The target was a translation elongation factor EFG/EF2 domain-containing protein from Actinomycetes.

Target sequence: MTEPRRFPPHPIRGVHVLRVPRGNCAPYINVTLDFEPAPEGFVFEAVDGVLDDWEWPEDVPSFLNHLVAGIEEELRHEDYGVVVATRAVLRHARAHQVDSGEYSFMLGGKYAVQEALGRAFGLTRRERGLH

Starting antibody Fv (heavy chain H: and light chain L:, each numbered sequentially): VH: EVQLVESGGGLVQPGGSLRLSCAASGFTFRRYTMHWVRQAPGKGLEWVASILVPVGAASYADSVKGRFTISADTSKNTAYLQMNSLRAEDTAVYYCARGGSDRAFIINNLYLAYWGQGTLVTVSS VL: DIQMTQSPSSLSASVGDRVTITCRASQSVSFNYVAWYQQKPGKAPKLLIYSTSSLASGVPSRFSGSRSGTDFTLTISSLQPEDFATYYCQQNSGFLTATFGQGTKVELK

Predicted complex (target, then binder):
């Protein structure tokens, strides 16, 4: 193939990252994202109602900024060699008052991209030896 | 047709308060972001505050944090800017604007597609 | 903490000239989108360009936007009399934030 692969090559929906802590130090992660083709660059959206039950509106800016940062950083990782032309759509997010934070949302973004890349191209980053 | 109409500007003494209103029509208000941008006389544009209407989450410029509060009332299709502890440097035309997406929000690609005509706030002794 | 440095602060040009305005972002981190606005005296700003290079509805094709690294450019390919105005770039780097350049006044000779 003479052209770089565009990510995503087709819609990849229902990417659910769920991590439930088993100890005091593990993060809670619970996000669901769709990845859809975009004309160029990276755009992040949240569907109507996804945040309706969010009890702490003051946390939304920081947590979502870190979710987006995690997605963008992972997509731009040189090891994947993709052209980013991506619309990421947040379908669901849940935070735990104690076990969620900026770090857990950043990890959620990174893990969602890793899962989506696996679905798009048939291999995980680890399976291709890209680290 | 999208329309944004600001009101509530006027003359106020330093330390005083004003509430600006932005009446919105022509779109589904609860689906958008709303913004306040100000322009001091002879100066450039300065972003002031933004709100994600469906959730009520807000962001503020450092120059106004702790003094200004943005809010929205979906029953009235109206955004507000409560301005407290006003200073002379807050003197400006205040514009209301709507974000460009008809979905809840776009975090890293914000642009202000529709603007009101502005309301003047003068903070002077 | 992104700051937008816009240059030039003003310029004079004739009808038909090619005009170029540049905004430089203070950060070199990955994806930055820029919007461009036109403001005429006594009027509200009007969106020209969003997402760095996309024309807003109803904007003439003589306006274009581009990017090279942290430098973003608005180009008017053939200046018209109605293009006398002040132009602003705008970027956001976080949840519902915006940062404007200081503006460029385009004056007709």
């Amino acid at each position: 193939m003479t052209e770089p692969r565009r990510f995503p090559p087709h819609p990849i929906r229902g990417v659910h990252v769920l991590r439930v802590p088993r100890g005091n130090c593990a993060p809670y992660i619970n996000v669901t994202l769709d990845f859809e083709p975009a004309p160029e660059g990276f755009v992040f959206e949240a569907v109507d109602g996804v945040l309706d039950d969010w009890e702490w509106p003051e946390d939304v800016p920081s947590f979502l900024n870190h979710l987006v940062a995690g997605i963008e950083e992972e997509l731009r990782h040189e090891d994947y060699g993709v052209v980013v032309a991506t619309r990421a759509v947040l379908r669901h997010a849940r935070a735990h008052q104690v076990d969620s934070g900026e770090y857990s949302f950043m990890l959620g973004g990174k893990y969602a991209v890793q899962e989506a890349l696996g679905r798009a191209f048939g291999l995980t980053r680890r399976e291709r030896g890209l680290h | 047709e999208v329309q944004l109409v600001e009101s509530g500007g006027g003359l106020v003494q330093p330390g005083g308060s004003l509430r600006l209103s932005c009446a919105a029509s022509g779109f589904t208000f609860r689906r958008y972001t709303m913004h306040w941008v100000r322009q001091a006389p002879g100066k450039g544009l300065e972003w002031v505050a933004s709100i994600l209407v469906p959730v009520g989450a807000a962001s503020y410029a450092d120059s106004v944090k702790g003094r200004f509060t943005i809010s929205a009332d979906t029953s009235k299709n109206t955004a507000y800017l409560q301005m407290n502890s006003l200073r002379a440097e807050d003197t400006a035309v205040y514009y209301c604007a709507r974000g460009g997406s008809d979905r809840a929000f776009i975090i890293n690609n914000l642009y202000l597609a529709y603007w009101g005509q502005g309301t003047l706030v003068t903070v002077s002794s | 903490d992104i700051q937008m440095t816009q240059s030039p602060s003003s310029l004079s040009a004739s009808v038909g000239d090619r005009v170029t305005i540049t905004c430089r972002a203070s950060q070199s981190v990955s994806f930055n989108y820029v919007a461009w606005y036109q403001q005429k005296p006594g009027k509200a700003p009007k969106l020209l360009i969003y997402s760095t290079s996309s024309l807003a509805s109803g904007v003439p094709s003589r306006f274009s936007g581009s990017r090279s690294g942290t430098d973003f450019t608005l180009t008017i390919s053939s200046l018209q009399p109605e293009d006398f105005a002040t132009y602003y770039c705008q970027q956001n780097s976080g949840f519902l934030t915006a940062t404007f350049g200081q503006g460029t006044k385009v004056e007709l000779k």

All structures and binding outcomes here were predicted by computer modelling, not measured.

## Trial 1: H:Ile107Lys

H:Ile107Lys weakened predicted binding. In CDR-H3, the isoleucine had formed a backbone-to-backbone hydrogen bond with target Phe44 and nestled against Phe44, Leu64 and Val68. Lysine left the model without a reliable pose, probably because this hydrophobic patch accommodated a charge poorly.

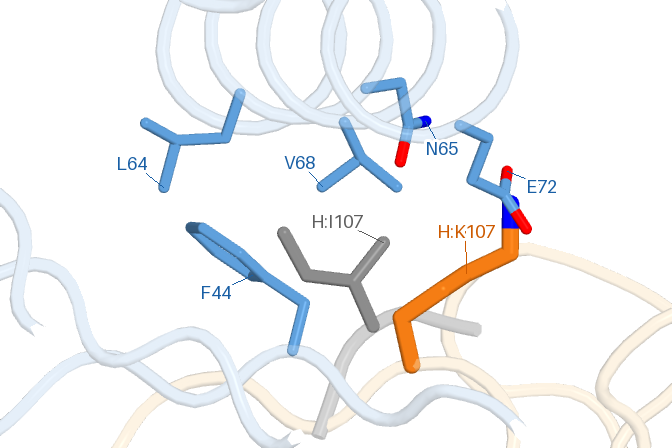
H:Ile107Lys near target Phe44, Leu64 and Val68, with the old side chain gray, the new one orange and target residues blue. Only one of the repeated predictions is pictured each time, with dashes for its possible hydrogen bonds; the text follows the consensus of the predictions, so the two can differ.

## Trial 2: L:Phe95Thr

Predicted affinity decreased sharply with L:Phe95Thr. The CDR-L3 phenylalanine had rested on the target's helical Val60, Pro61 and Leu64, its backbone hydrogen-bonding to Asn65. The variant could not be placed with confidence, suggesting that small, polar threonine covered this surface inadequately.

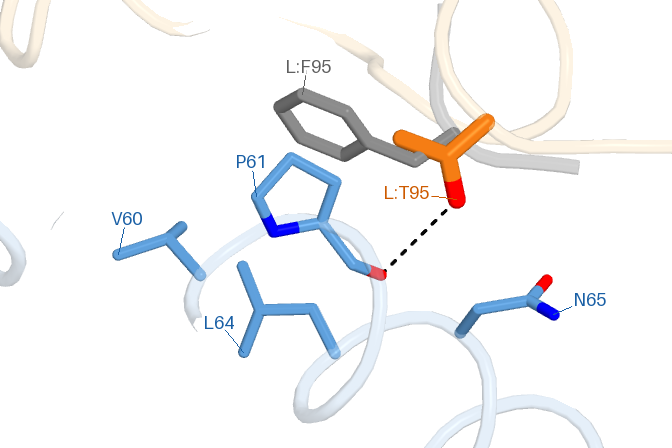
L:Phe95Thr beside target Val60, Pro61, Leu64 and Asn65.

## Trial 3: H:Phe105Ile

H:Phe105Ile had a positive predicted effect and entered the working design. This CDR-H3 position traded packing against target Ala46 and Leu51 for a backbone-to-backbone hydrogen bond with Ala46. H:Ala104 also gained contact with target Glu45, while L:Phe95 lost Val60. The smaller, β-branched side chain may have helped the loop pair with the target strand.

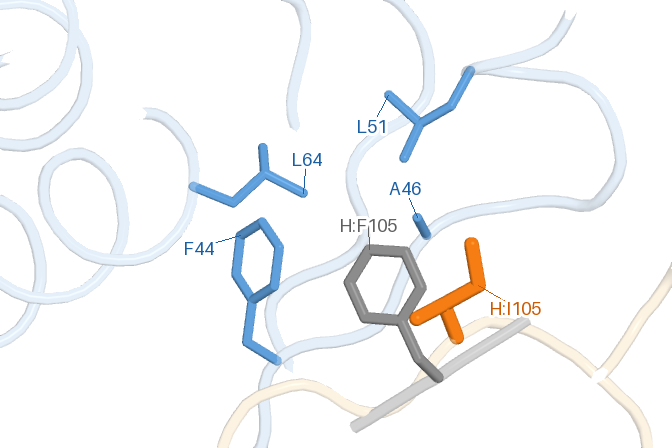
H:Phe105Ile with target Phe44, Ala46, Leu51 and Leu64.

## Trial 4: H:Arg31Tyr

With H:Arg31Tyr, predicted binding was much weaker. Tyrosine still touched target Asp48 but could not reproduce the CDR-H1 arginine's salt bridge, the likely main cost. Elsewhere, L:Phe95 regained target Val60, but H:Asn108 lost packing with Val43 and L:Tyr33 with Phe42.

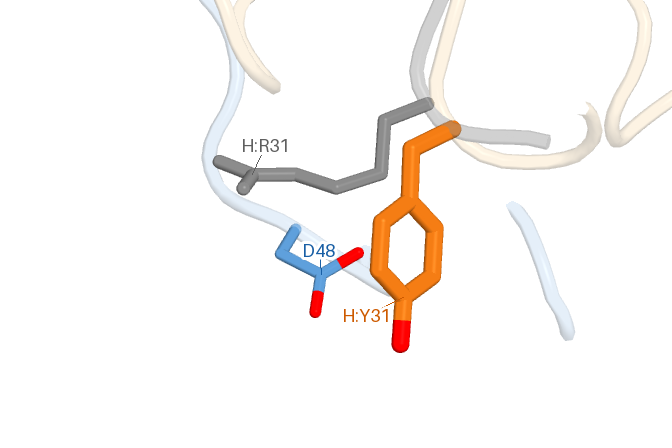
H:Arg31Tyr next to target Asp48.

## Trial 5: L:Phe95Tyr

L:Phe95Tyr decreased predicted affinity. Tyrosine kept the contact with target Pro61 and the hydrogen bond to Asn65, and added packing against Asn65, while H:Asn108 exchanged target Val43 for Val68. These contacts did not clearly explain the decline, although both threonine and tyrosine had brought a hydroxyl to a largely nonpolar site.

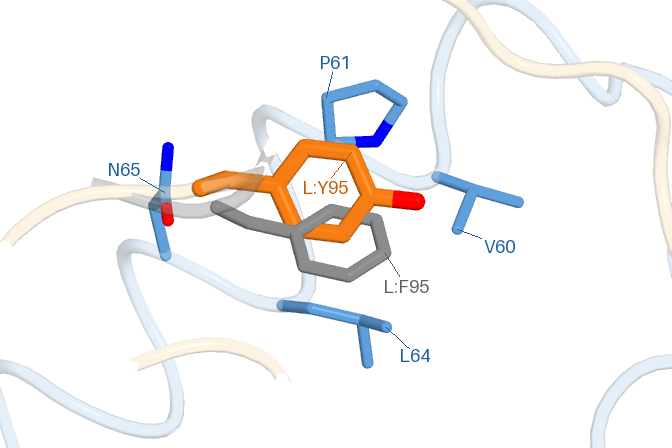
L:Phe95Tyr alongside target Val60, Pro61, Leu64 and Asn65.

## Trial 6: H:Ile106Glu

The predicted effect of H:Ile106Glu was strongly negative. The CDR-H3 isoleucine had only grazed target Val43, Phe44 and Glu45, yet glutamate yielded no dependable pose. Repulsion from Glu45 was a plausible cause, even at a position with so little direct contact.

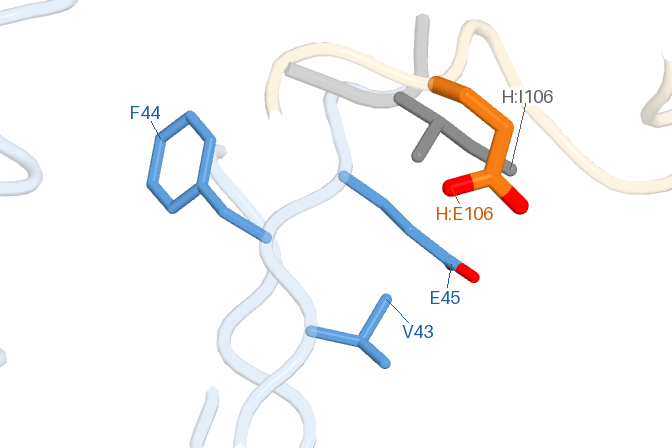
H:Ile106Glu by target Val43, Phe44 and Glu45.

## Trial 7: L:Phe31Lys

L:Phe31Lys made predicted binding far weaker. The CDR-L1 ring had lain against target Phe42, Glu72, Arg76 and Val84, and its replacement left the pose uncertain. Although Glu72 offered an opposite charge, flexible lysine presumably could not replace the broad aromatic surface, and Arg76 may have repelled it.

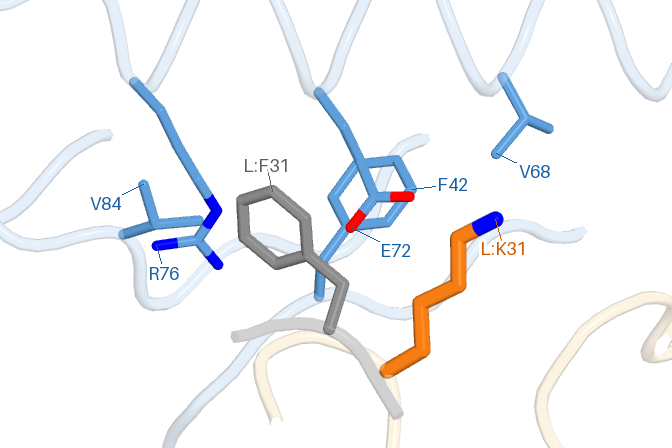
L:Phe31Lys among target Phe42, Glu72, Arg76 and Val84.

## Trial 8: H:Ile105Trp

Predicted affinity fell with H:Ile105Trp. Tryptophan leaned on target Ala46 but lost isoleucine's backbone hydrogen bond to it, and H:Arg31 lost packing against target Asp48. Like the original phenylalanine, a bulky ring seemed to hinder the backbone's approach.

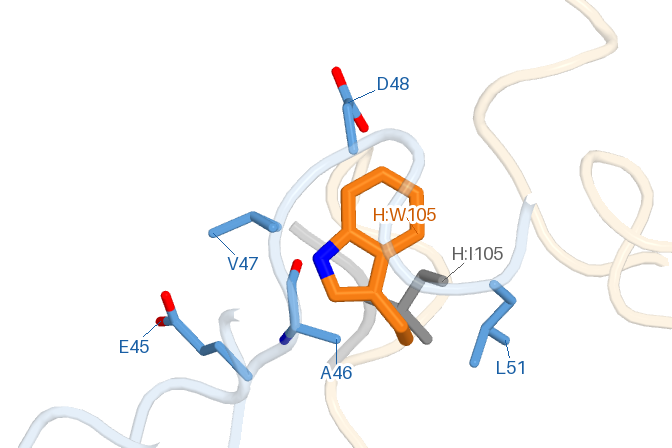
H:Ile105Trp near target Ala46, Asp48 and Leu51.

## Trial 9: H:Val55Tyr

H:Val55Tyr had a negative predicted effect. The CDR-H2 valine had touched target Leu51 and Pro57; tyrosine reached Pro57, Val60 and Pro61 and hydrogen-bonded to the Val50 backbone. H:Leu52 also gained contact with target Pro61. However, the hydrogen bonds from H:Ile107 to target Phe44 and from L:Phe95 to Asn65 disappeared, suggesting that the local gains came at the expense of the wider fit.

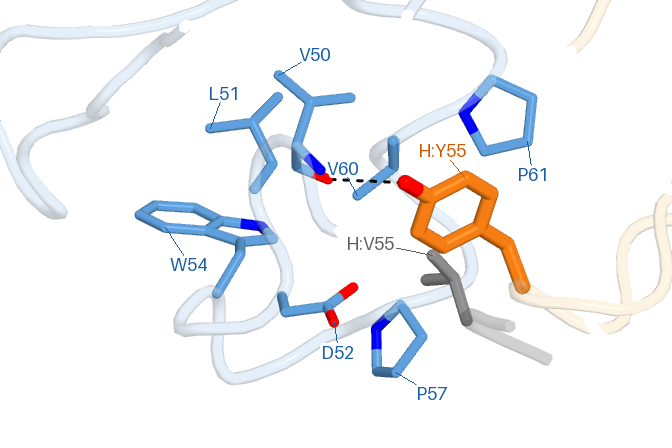
H:Val55Tyr with target Val50, Leu51, Pro57, Val60 and Pro61.

## Trial 10: H:Ile106Pro

Predicted binding was stronger with H:Ile106Pro, which joined the working design. Proline merely brushed target Phe44 and Glu45, making little contact, like isoleucine before it. The gains lay elsewhere: H:Ile107 now packed against target Glu45 and Ala46, and the L:Val29 backbone hydrogen-bonded to Arg76. Proline may have held the loop in a favorable shape without introducing glutamate's charge.

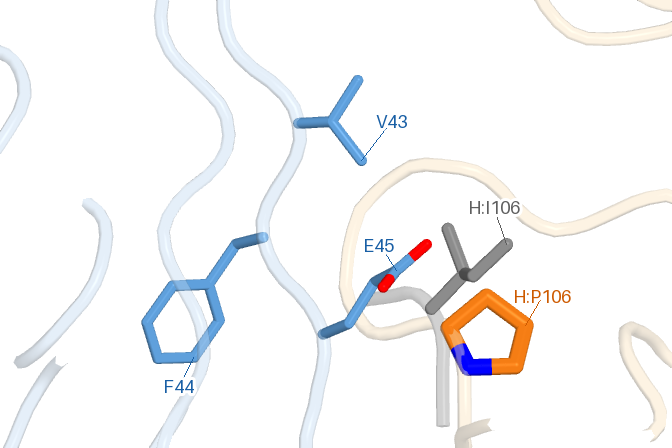
H:Ile106Pro beside target Val43, Phe44 and Glu45.

## Trial 11: H:Ile105Glu

H:Ile105Glu greatly decreased predicted affinity. Isoleucine had supported backbone pairing with target Ala46, whereas glutamate gave no trustworthy pose. An acid near target Glu45 was probably unfavorable. Together with the aromatic variants, this pointed to a preference for a moderately sized, nonpolar side chain.

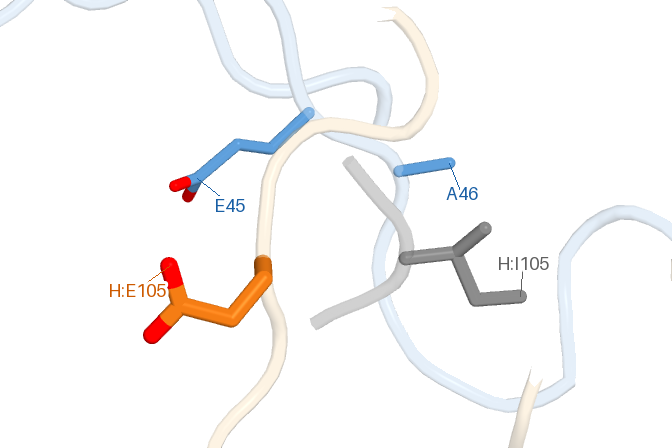
H:Ile105Glu, overlaid on the working design's pose, near target Glu45 and Ala46.

## Trial 12: H:Ala57Met

For H:Ala57Met, the predicted effect was heavily negative. The CDR-H2 alanine had sat against target Pro61, and with methionine the model found no convincing arrangement. There was probably too little room against the helix for a long side chain, even a hydrophobic one.

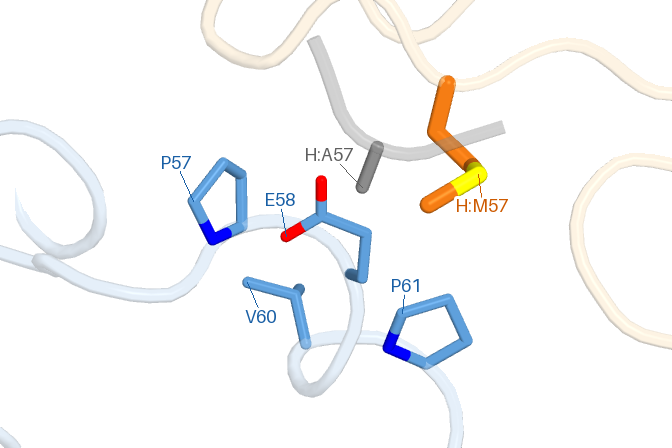
H:Ala57Met facing target Pro57, Val60 and Pro61.

## Trial 13: H:Ala104Arg

H:Ala104Arg increased predicted affinity and was carried into the working design. The CDR-H3 alanine had simply touched target Glu45. Arginine kept that contact, reached Val89 and formed salt bridges with Glu36 and Glu45. Pairing with these acids apparently outweighed both the nearby positive charges of target Arg87 and Arg91 and the loss of the L:Val29 hydrogen bond to Arg76.

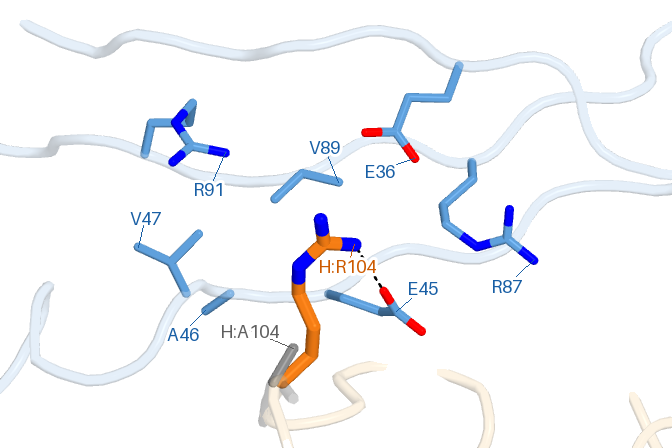
H:Ala104Arg among target Glu36, Glu45, Arg87, Val89 and Arg91.

## Trial 14: H:Leu52Met

Predicted binding became much weaker with H:Leu52Met. The CDR-H2 leucine had only skimmed target Leu51 and Val60, whereas methionine made firmer contact with Leu51. The contacts left this large drop unexplained.

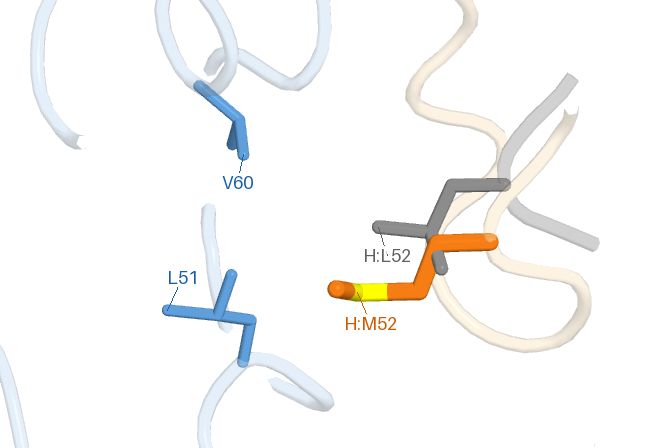
H:Leu52Met near target Leu51 and Val60.

## Trial 15: L:Phe31Tyr

L:Phe31Tyr lowered predicted affinity. Tyrosine retained phenylalanine's contacts with target Phe42, Glu72 and Val84 but lost Gly41, while H:Leu52 gained packing against target Leu51. Given the larger decline with lysine, the site appeared to favor an aromatic ring, preferably without a polar tip.

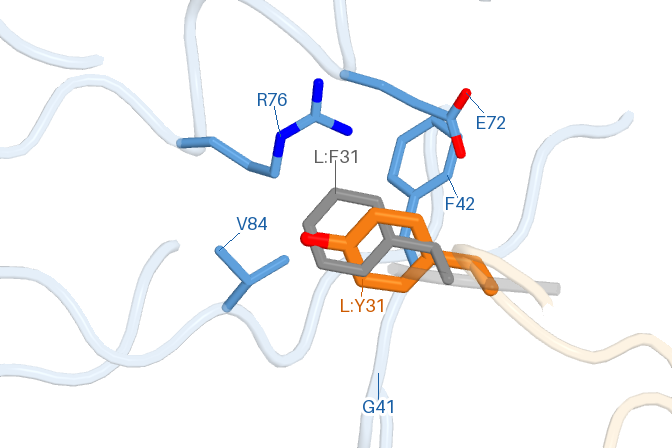
L:Phe31Tyr with target Gly41, Phe42, Glu72 and Val84.

## Trial 16: H:Arg30Ser

H:Arg30Ser left predicted binding essentially unchanged and was not kept. Neither residue at this CDR-H1 position contacted the target consistently. H:Arg104 lost its salt bridge to target Glu36 without an evident penalty, suggesting that this particular pairing was dispensable.

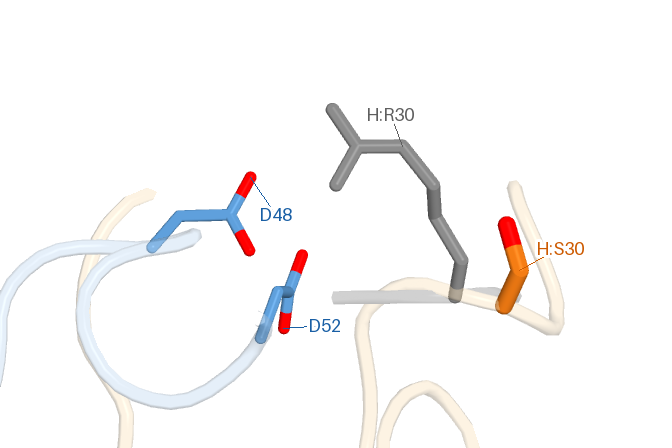
H:Arg30Ser with target Asp48 and Asp52.

## The final design

The best design combined H:Ala104Arg + H:Phe105Ile + H:Ile106Pro, all in CDR-H3. Its predicted binding was far stronger than that of the starting antibody, and its interface was modelled with confidence.

Final sequence: VH: EVQLVESGGGLVQPGGSLRLSCAASGFTFRRYTMHWVRQAPGKGLEWVASILVPVGAASYADSVKGRFTISADTSKNTAYLQMNSLRAEDTAVYYCARGGSDRRIPINNLYLAYWGQGTLVTVSS VL: DIQMTQSPSSLSASVGDRVTITCRASQSVSFNYVAWYQQKPGKAPKLLIYSTSSLASGVPSRFSGSRSGTDFTLTISSLQPEDFATYYCQQNSGFLTATFGQGTKVELK

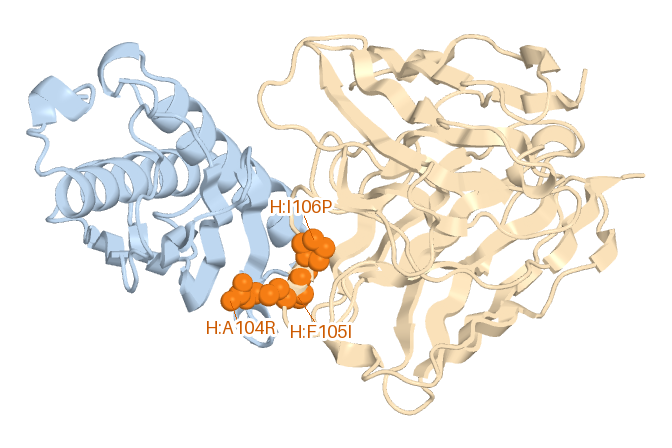
The whole final complex, with the target pale blue, the binder pale orange and the side chains that differ from the start as orange spheres.

## What the predictions favored

The predictions favored a CDR-H3 that paired with the target strand from Phe42 to Ala46, through the backbones of H:Ile105 and H:Ile107 and hydrogen bonds from H:Asn108. This stretch did best with a moderately sized hydrophobic residue at H:105, proline at H:106 and a nonpolar side chain at H:107, facing target Phe44 and Leu64. L:Tyr33 added hydrogen bonds to the target backbone at Glu40 and Phe42.

Arginine was preferred opposite the target's acids, at H:31 for Asp48 and at H:104 for Glu45 and Glu36. Phenylalanine was preferred at L:31, against target Phe42 and Val84, and at L:95, against Pro61 and Leu64. CDR-H2 fared best with its original H:Leu52, H:Val55 and H:Ala57.

The changes to avoid, by these predictions, were acids at H:105 or H:106, lysine at the hydrophobic contacts, hydroxyl-bearing replacements for either light-chain phenylalanine, and extra bulk at H:55, H:57 or H:105. Added contacts did not by themselves improve predicted binding, particularly when backbone hydrogen bonds were lost.